# Substitutions in a minibinder against the putative HNH nuclease YajD

The surface of YajD that this binder covered consisted of a helix rich in charged side chains, an adjoining loop bearing glutamate, tyrosine and leucine, and a stretch of small residues running into a strand.

Target sequence: MPQSFYKSTRWKTKREKILRRDEYLCQECKRYGRSTAAATVHHINPLERHPELALVSPNLVSLCNPCHDKMHDRTTGVLTEAGERWREKVSPLPQSAAP

Starting minibinder, 92 residues: SEMEKLEELLANTQSGDSADENTNVIKAILFRLNKIPEGKLSKRVLRRAKRLARRNLRKVKRALAKSSLSSEEKREKLEDLKEAFEEIMAAQ

Structure prediction before any mutation:
């Protein structure tokens, strides 16, 4: 089986740091006043387009699965309005896809 | 309060299908429990936390059994998780 970024020790260590930063809570649910356990750590600027931000803490956010699913359109793969809102929030980060 | 955050987490958290998702739930429970001073933890809330942790541990084991992970990888995930789980079960 080929090694992938998500199986690396570097990613696993960083993921745990982000979960602890976020108190293991979904940060999108938190914006709406709900405490929901996070299921995953999401790359705000997608890993495929921004590998330089793969381990950059401001580019990482803990989300529950429903909120994670809302960040991009499953059919097209492009960011939704919710996903773009997160990108705009962290826009001081280097981005190759700026309009 | 920290107790309210734990109660909301217990009420709002959905189980996933992957081992990682259910492991995160167990770790989130432990994180919240560690923020609550000894003696201030509601017995009812603790019982709910332990019940959710047990359910999620069963789901982790089920997911690992179906996965293509190596035996060593499965052992590592279970060992790390069991430590957190045992701390939850020991809480009073």
């Amino acid at each position: 089986m080929p090694q992938s970024f998500y199986k690396s020790t570097r990613w696993k260590t960083k993921r745990e740091k982000i979960l602890r930063r976020d108190e293991y809570l979904c940060q999108e649910c938190k914006r709406y006043g709900r405490s929901t356990a996070a299921a995953t750590v999401h790359h705000i600027n997608p890993l495929e387009r921004h590998p330089e931000l793969a381990l950059v803490s401001p580019n990482l956010v803990s989300l529950c699965n429903p909120c994670h699913d809302k960040m991009h359109d499953r059919t097209t793969g492009v960011l939704t309005e919710a996903g773009e809102r997160w990108r705009e929030k962290v826009s001081p980060l280097p981005q190759s896809a700026a309009p | 309060s920290e107790m309210e955050k734990l109660e909301e987490l217990l009420a709002n958290t959905q189980s996933g299908d992957s081992a990682d998702e259910n492991t995160n739930v167990i770790k989130a429970i432990l994180f919240r429990l560690n923020k609550i001073p000894e003696g201030k933890l509601s017995k009812r809330v603790l019982r709910r936390a332990k019940r959710l942790a047990r359910r999620n541990l069963r789901k982790v084991k089920r997911a690992l059994a179906k996965s293509s992970l190596s035996s060593e990888e499965k052992r590592e995930k279970l060992e790390d998780l069991k430590e957190a789980f045992e701390e939850i079960m020991a809480a009073q």

Every structure and effect on binding described here was predicted by computation, not measured. Each candidate was made from, and compared with, the best design so far, called the parent.

At the start, the binder's first helix and the following loop lay along target Ser35, Thr36 and Ala37. Its second helix met target Tyr24 and Ala39 and formed salt bridges with target Glu16 and Glu23.

## Glu21Leu and Phe31Tyr

Glu21Leu and Phe31Tyr, both in the binder's second helix, left predicted binding about the same. Leucine still rested on target Ala39 but could not make the glutamate's hydrogen bond to target Asn65. Tyrosine, like phenylalanine, lay against target Glu23 and Tyr24. Binder Leu9 and Asn24 also lost contacts, and the parent was retained.

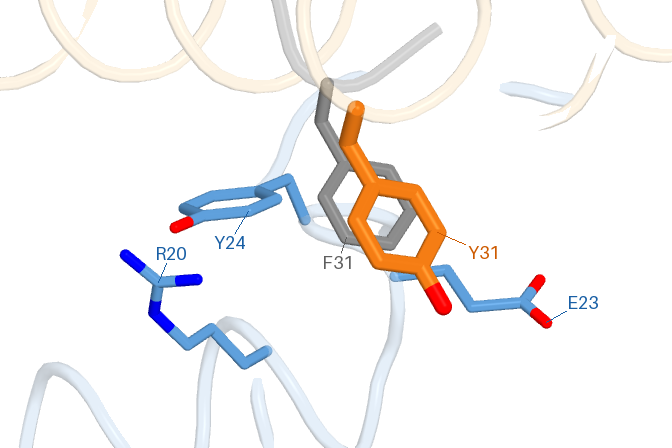
Phe31Tyr beside target Arg20, Glu23 and Tyr24, with the old side chain gray, the new one orange and target residues blue. In every panel, a dashed line is a polar contact in that particular model; only those that persist from model to model count as bonds in the text.

## Gln14Arg and Ala28Ser

Pairing Gln14Arg with Ala28Ser made no appreciable difference to predicted binding. Neither residue at binder loop position 14 engaged the target steadily. In the second helix, serine kept alanine's contact with target Tyr24 and added a hydrogen bond to its backbone, perhaps only repaying the cost of taking a hydroxyl out of water.

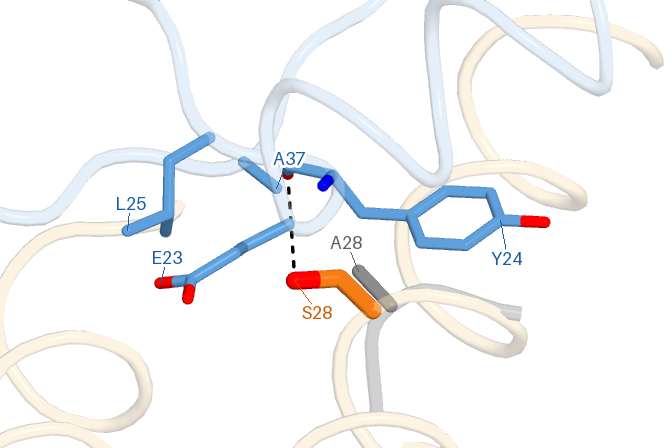
Ala28Ser with target Glu23, Tyr24, Leu25 and Ala37.

## Ser68Lys

Predicted binding was essentially unchanged by Ser68Lys. This binder loop position had no lasting contact with YajD before or after, so the added charge had no evident partner.

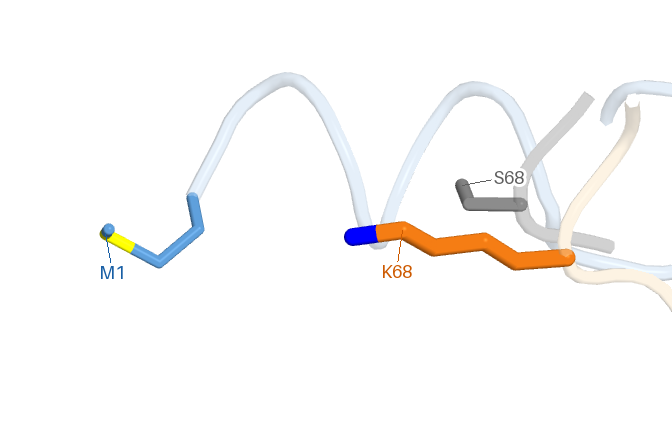
Ser68Lys with target Met1.

## Asn24Asp and Val25Lys

Together, Asn24Asp and Val25Lys were predicted to impair binding. In the binder's second helix, position 24 traded a hydrogen bond to the backbone of target Ala39 for a salt bridge with target Arg15. Lysine, like valine, only grazed target Ala37. Either the trade or the long, charged lysine could have been responsible.

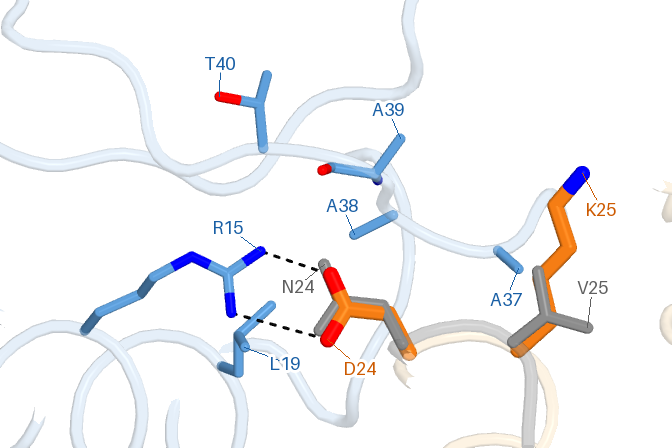
Asn24Asp and Val25Lys near target Arg15, Leu19 and Ala37 through Thr40.

## Val25Ala

With Val25Ala, predicted binding was much stronger. Alanine had as little contact with target Ala37 as valine did, but the binder shifted on the target. Binder Asn24 settled against target Tyr24 and gave up its hydrogen bond to target Ala39, while binder Leu9 left target Ala37.

Removing the branched side chain may have let the second helix sit more comfortably, and alanine also favors helices more than valine does. This candidate became the parent.

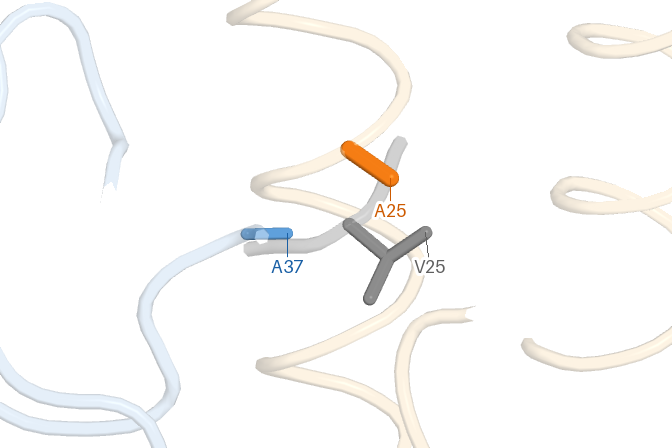
Val25Ala beside target Ala37.

## Ser18Leu

Ser18Leu weakened predicted binding. The binder's loop serine had brushed target Asn65, whereas leucine found no steady partner. The first helix gained contacts with target Arg34 and Ser35, so the contacts did not readily explain the decline.

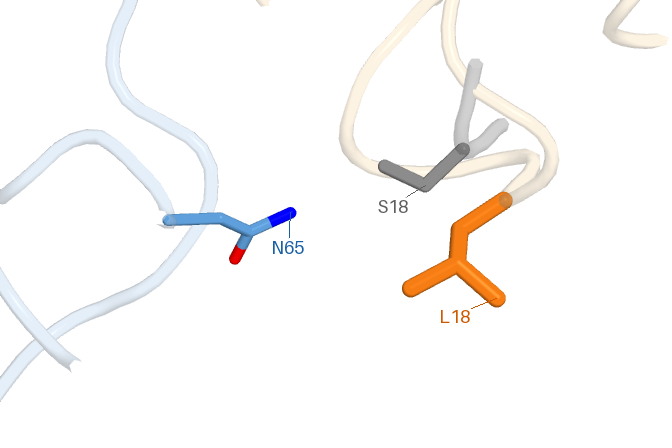
Ser18Leu with target Asn65.

## Phe31Trp

The Phe31Trp candidate was predicted to bind more weakly. In this parent, phenylalanine rested on target Glu23, and the larger indole reached target Tyr24 as well. Although the first helix gained contacts, binder Asn24 lost its packing against that tyrosine, suggesting that the bulkier ring disturbed a useful arrangement.

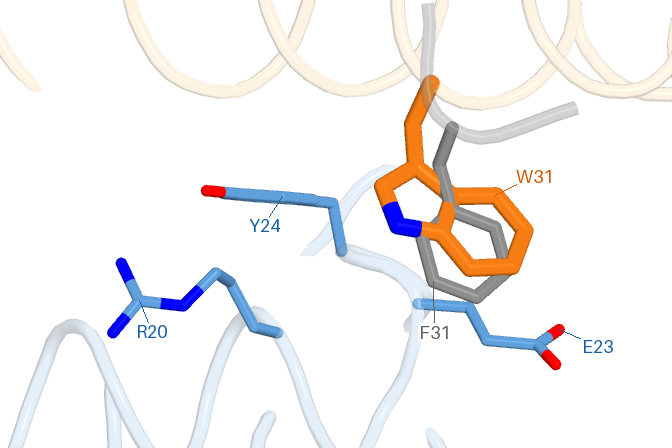
Phe31Trp with target Arg20, Glu23 and Tyr24.

## Lys27Ile

Lys27Ile left predicted binding level with the parent's and was not carried forward. From the second helix, lysine had formed a salt bridge with target Glu16 while lying against target Tyr24. Isoleucine kept only the tyrosine contact, where its hydrophobic bulk may have offset the lost charge pair. New first-helix contacts with target Arg34 through Thr36 may also have compensated.

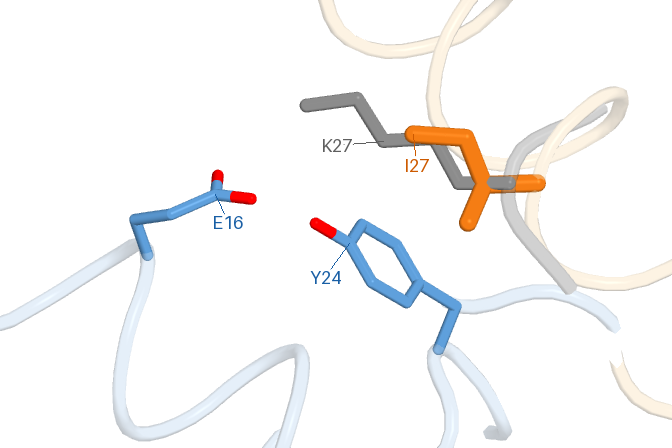
Lys27Ile with target Glu16 and Tyr24.

## Lys27Val

Lys27Val was predicted to impair binding severely. Valine also lost the bridge to target Glu16 and still touched target Tyr24, which binder Ala28 now contacted too. Being one carbon smaller than isoleucine, it may have covered the ring too poorly to compensate, although the contacts alone did not account for so large a gap.

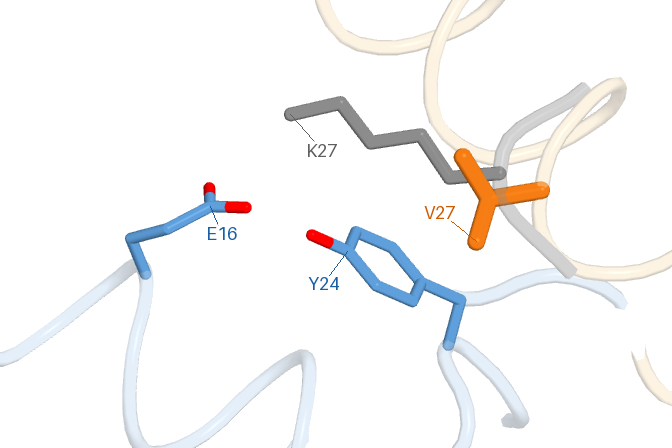
Lys27Val with target Glu16 and Tyr24.

## Lys27Asn

Predicted binding fell sharply with Lys27Asn. The complex could not be modelled reliably, leaving the new contacts unknown. Short, neutral and polar, asparagine probably replaced neither lysine's charge at target Glu16 nor its hydrocarbon surface at target Tyr24.

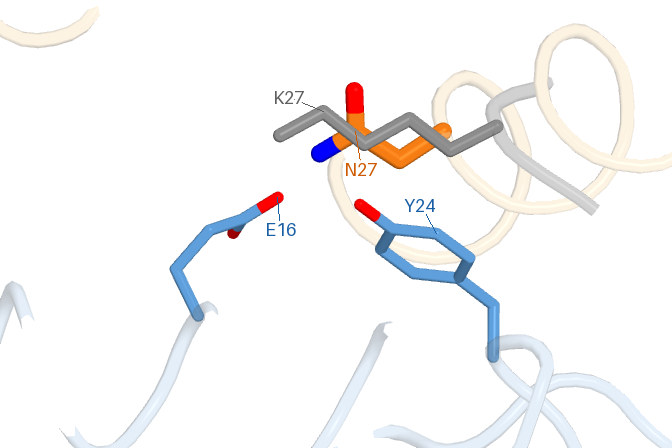
Lys27Asn with target Glu16 and Tyr24.

## Glu21Phe

Glu21Phe gave weaker predicted binding. The binder's glutamate had leaned on target Ala39, and phenylalanine extended this to target Ala37. The wider contact did not explain the result, though such small residues may have left much of the ring exposed to water.

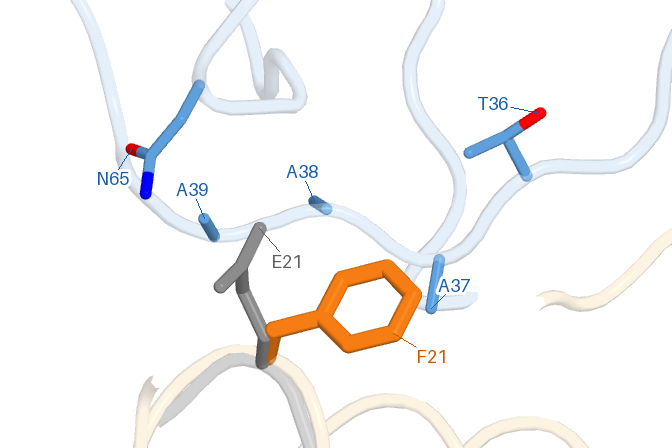
Glu21Phe near target Thr36 through Ala39 and Asn65.

## Lys27Thr

For Lys27Thr, predicted binding was far weaker than the parent's. No trustworthy placement of the binder emerged. Threonine resembles valine in size but is more polar, so it was plausibly a poor partner for target Tyr24, and it had no charge to offer target Glu16.

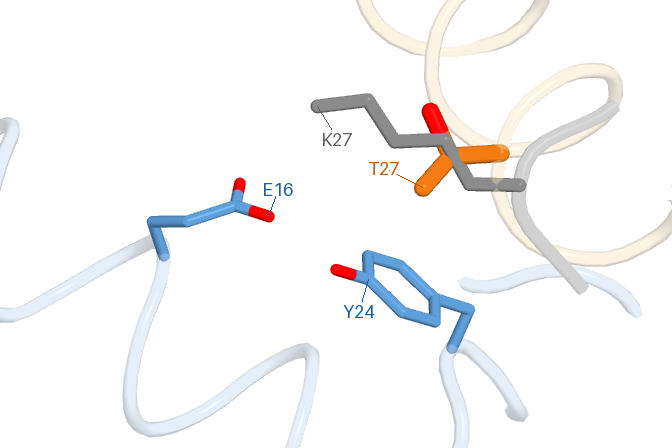
Lys27Thr with target Glu16 and Tyr24.

## Glu21Asn and Asn24His

Combining Glu21Asn with Asn24His was predicted to impair binding. Binder position 21 still touched target Ala39. Histidine, like the asparagine it replaced, nestled against target Leu19 and Tyr24 and hydrogen-bonded to the backbone of target Ala38. These unchanged contacts revealed neither the cause nor which substitution mattered.

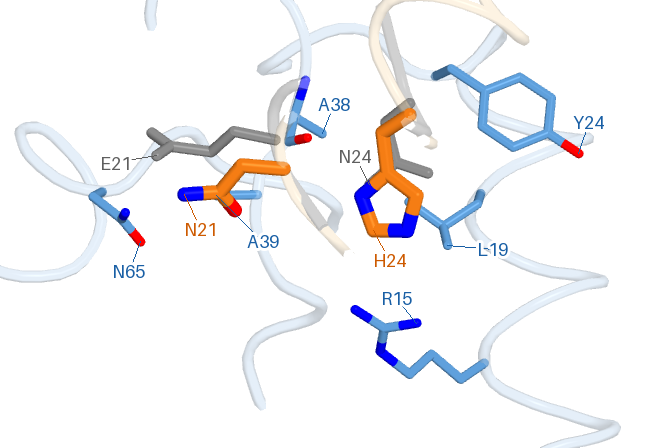
Asn24His and Glu21Asn with target Arg15, Leu19, Tyr24, Ala38, Ala39 and Asn65.

## Arg48Leu and Ser71Asp

Arg48Leu and Ser71Asp together were predicted to improve binding, and both passed into the next parent. They sat in the binder's third and fourth helices, respectively, without steady target contact before or after. Binder Asp20 newly packed against target Ala39. An indirect effect through the binder's fold was plausible, but neither substitution could be credited alone.

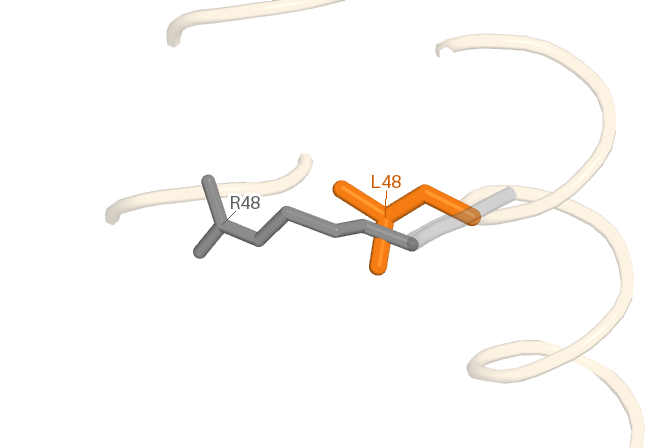
Arg48Leu, with no target residue near enough to be drawn.

## Asp20Glu and Lys27Arg

The candidate carrying Asp20Glu and Lys27Arg had much weaker predicted binding. Both second-helix substitutions preserved charge while lengthening the side chain. Glutamate kept the salt bridge to target Arg15 but left target Ala39, and arginine stayed on target Tyr24 but lost the bridge to target Glu16.

Binder Leu9 also came away from target Leu25, and binder Gln14 lost its backbone hydrogen bonds to target Ser35 and Ala37. Either longer side chain may have disturbed the wider fit.

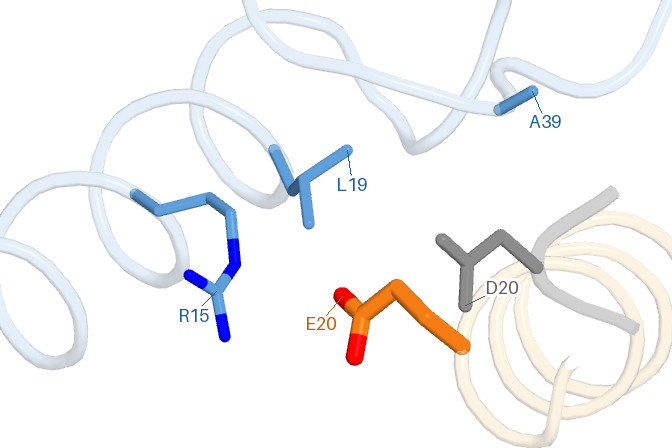
Asp20Glu with target Arg15, Leu19 and Ala39.

## Thr13Ile

Thr13Ile strengthened predicted binding and was kept. The binder's loop threonine had touched and hydrogen-bonded to target Ser35, whereas isoleucine only skimmed target Leu25 and Ser35. Farther away, binder Phe31 gained contact with target Arg20. The sparser local contacts did not explain the gain, which may have come from a small adjustment of the interface.

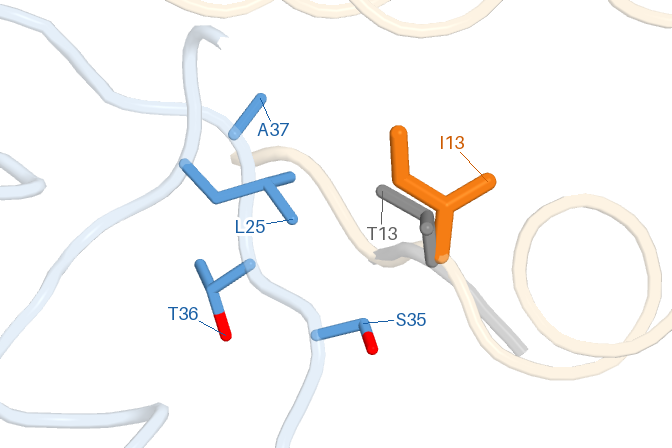
Thr13Ile with target Leu25, Ser35, Thr36 and Ala37.

## The resulting design

The best design carried Thr13Ile, Val25Ala, Arg48Leu and Ser71Asp. Its interface was modelled with confidence, and its predicted binding was far stronger than that of the starting design.

Final sequence: SEMEKLEELLANIQSGDSADENTNAIKAILFRLNKIPEGKLSKRVLRLAKRLARRNLRKVKRALAKSSLSDEEKREKLEDLKEAFEEIMAAQ

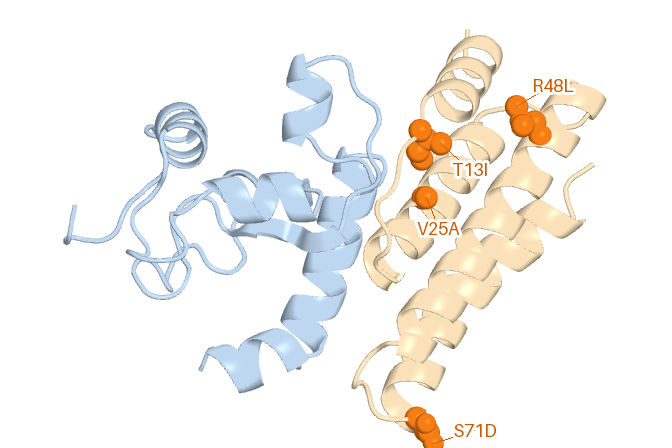
The final complex, with YajD pale blue, the binder pale orange and the side chains that differ from the start as orange spheres.

## What the predictions favored against YajD

The binder's second helix carried most of the final interface. Its Asn24 lay against target Leu19 and Tyr24 and hydrogen-bonded to the backbone of target Ala38, while its Lys27 and Arg32 paired with target Glu16 and Glu23, respectively. Binder Phe31 covered target Arg20 and Glu23, and binder Glu21 rested on target Ala39. Outside this helix, binder Leu9 met target Leu25, and the backbone of binder Gln14 bonded to that of target Ser35 and Ala37.

On the binder, the predictions favored a small alanine at position 25, isoleucine over threonine at 13, and phenylalanine over tryptophan at 31. Position 27 was best served by lysine, with both charge and a long hydrocarbon stem, or by hydrophobic isoleucine. Away from the interface, Leu48 and Asp71 were favored as a pair.

The predictions argued most strongly against short side chains at binder position 27 and against lengthening positions 20 and 27 together. They also disfavored leucine at 18, phenylalanine at 21 and both combinations that replaced Asn24. Added bulk or extra contacts were a poor guide to predicted binding, which appeared to depend more on how the whole binder was seated.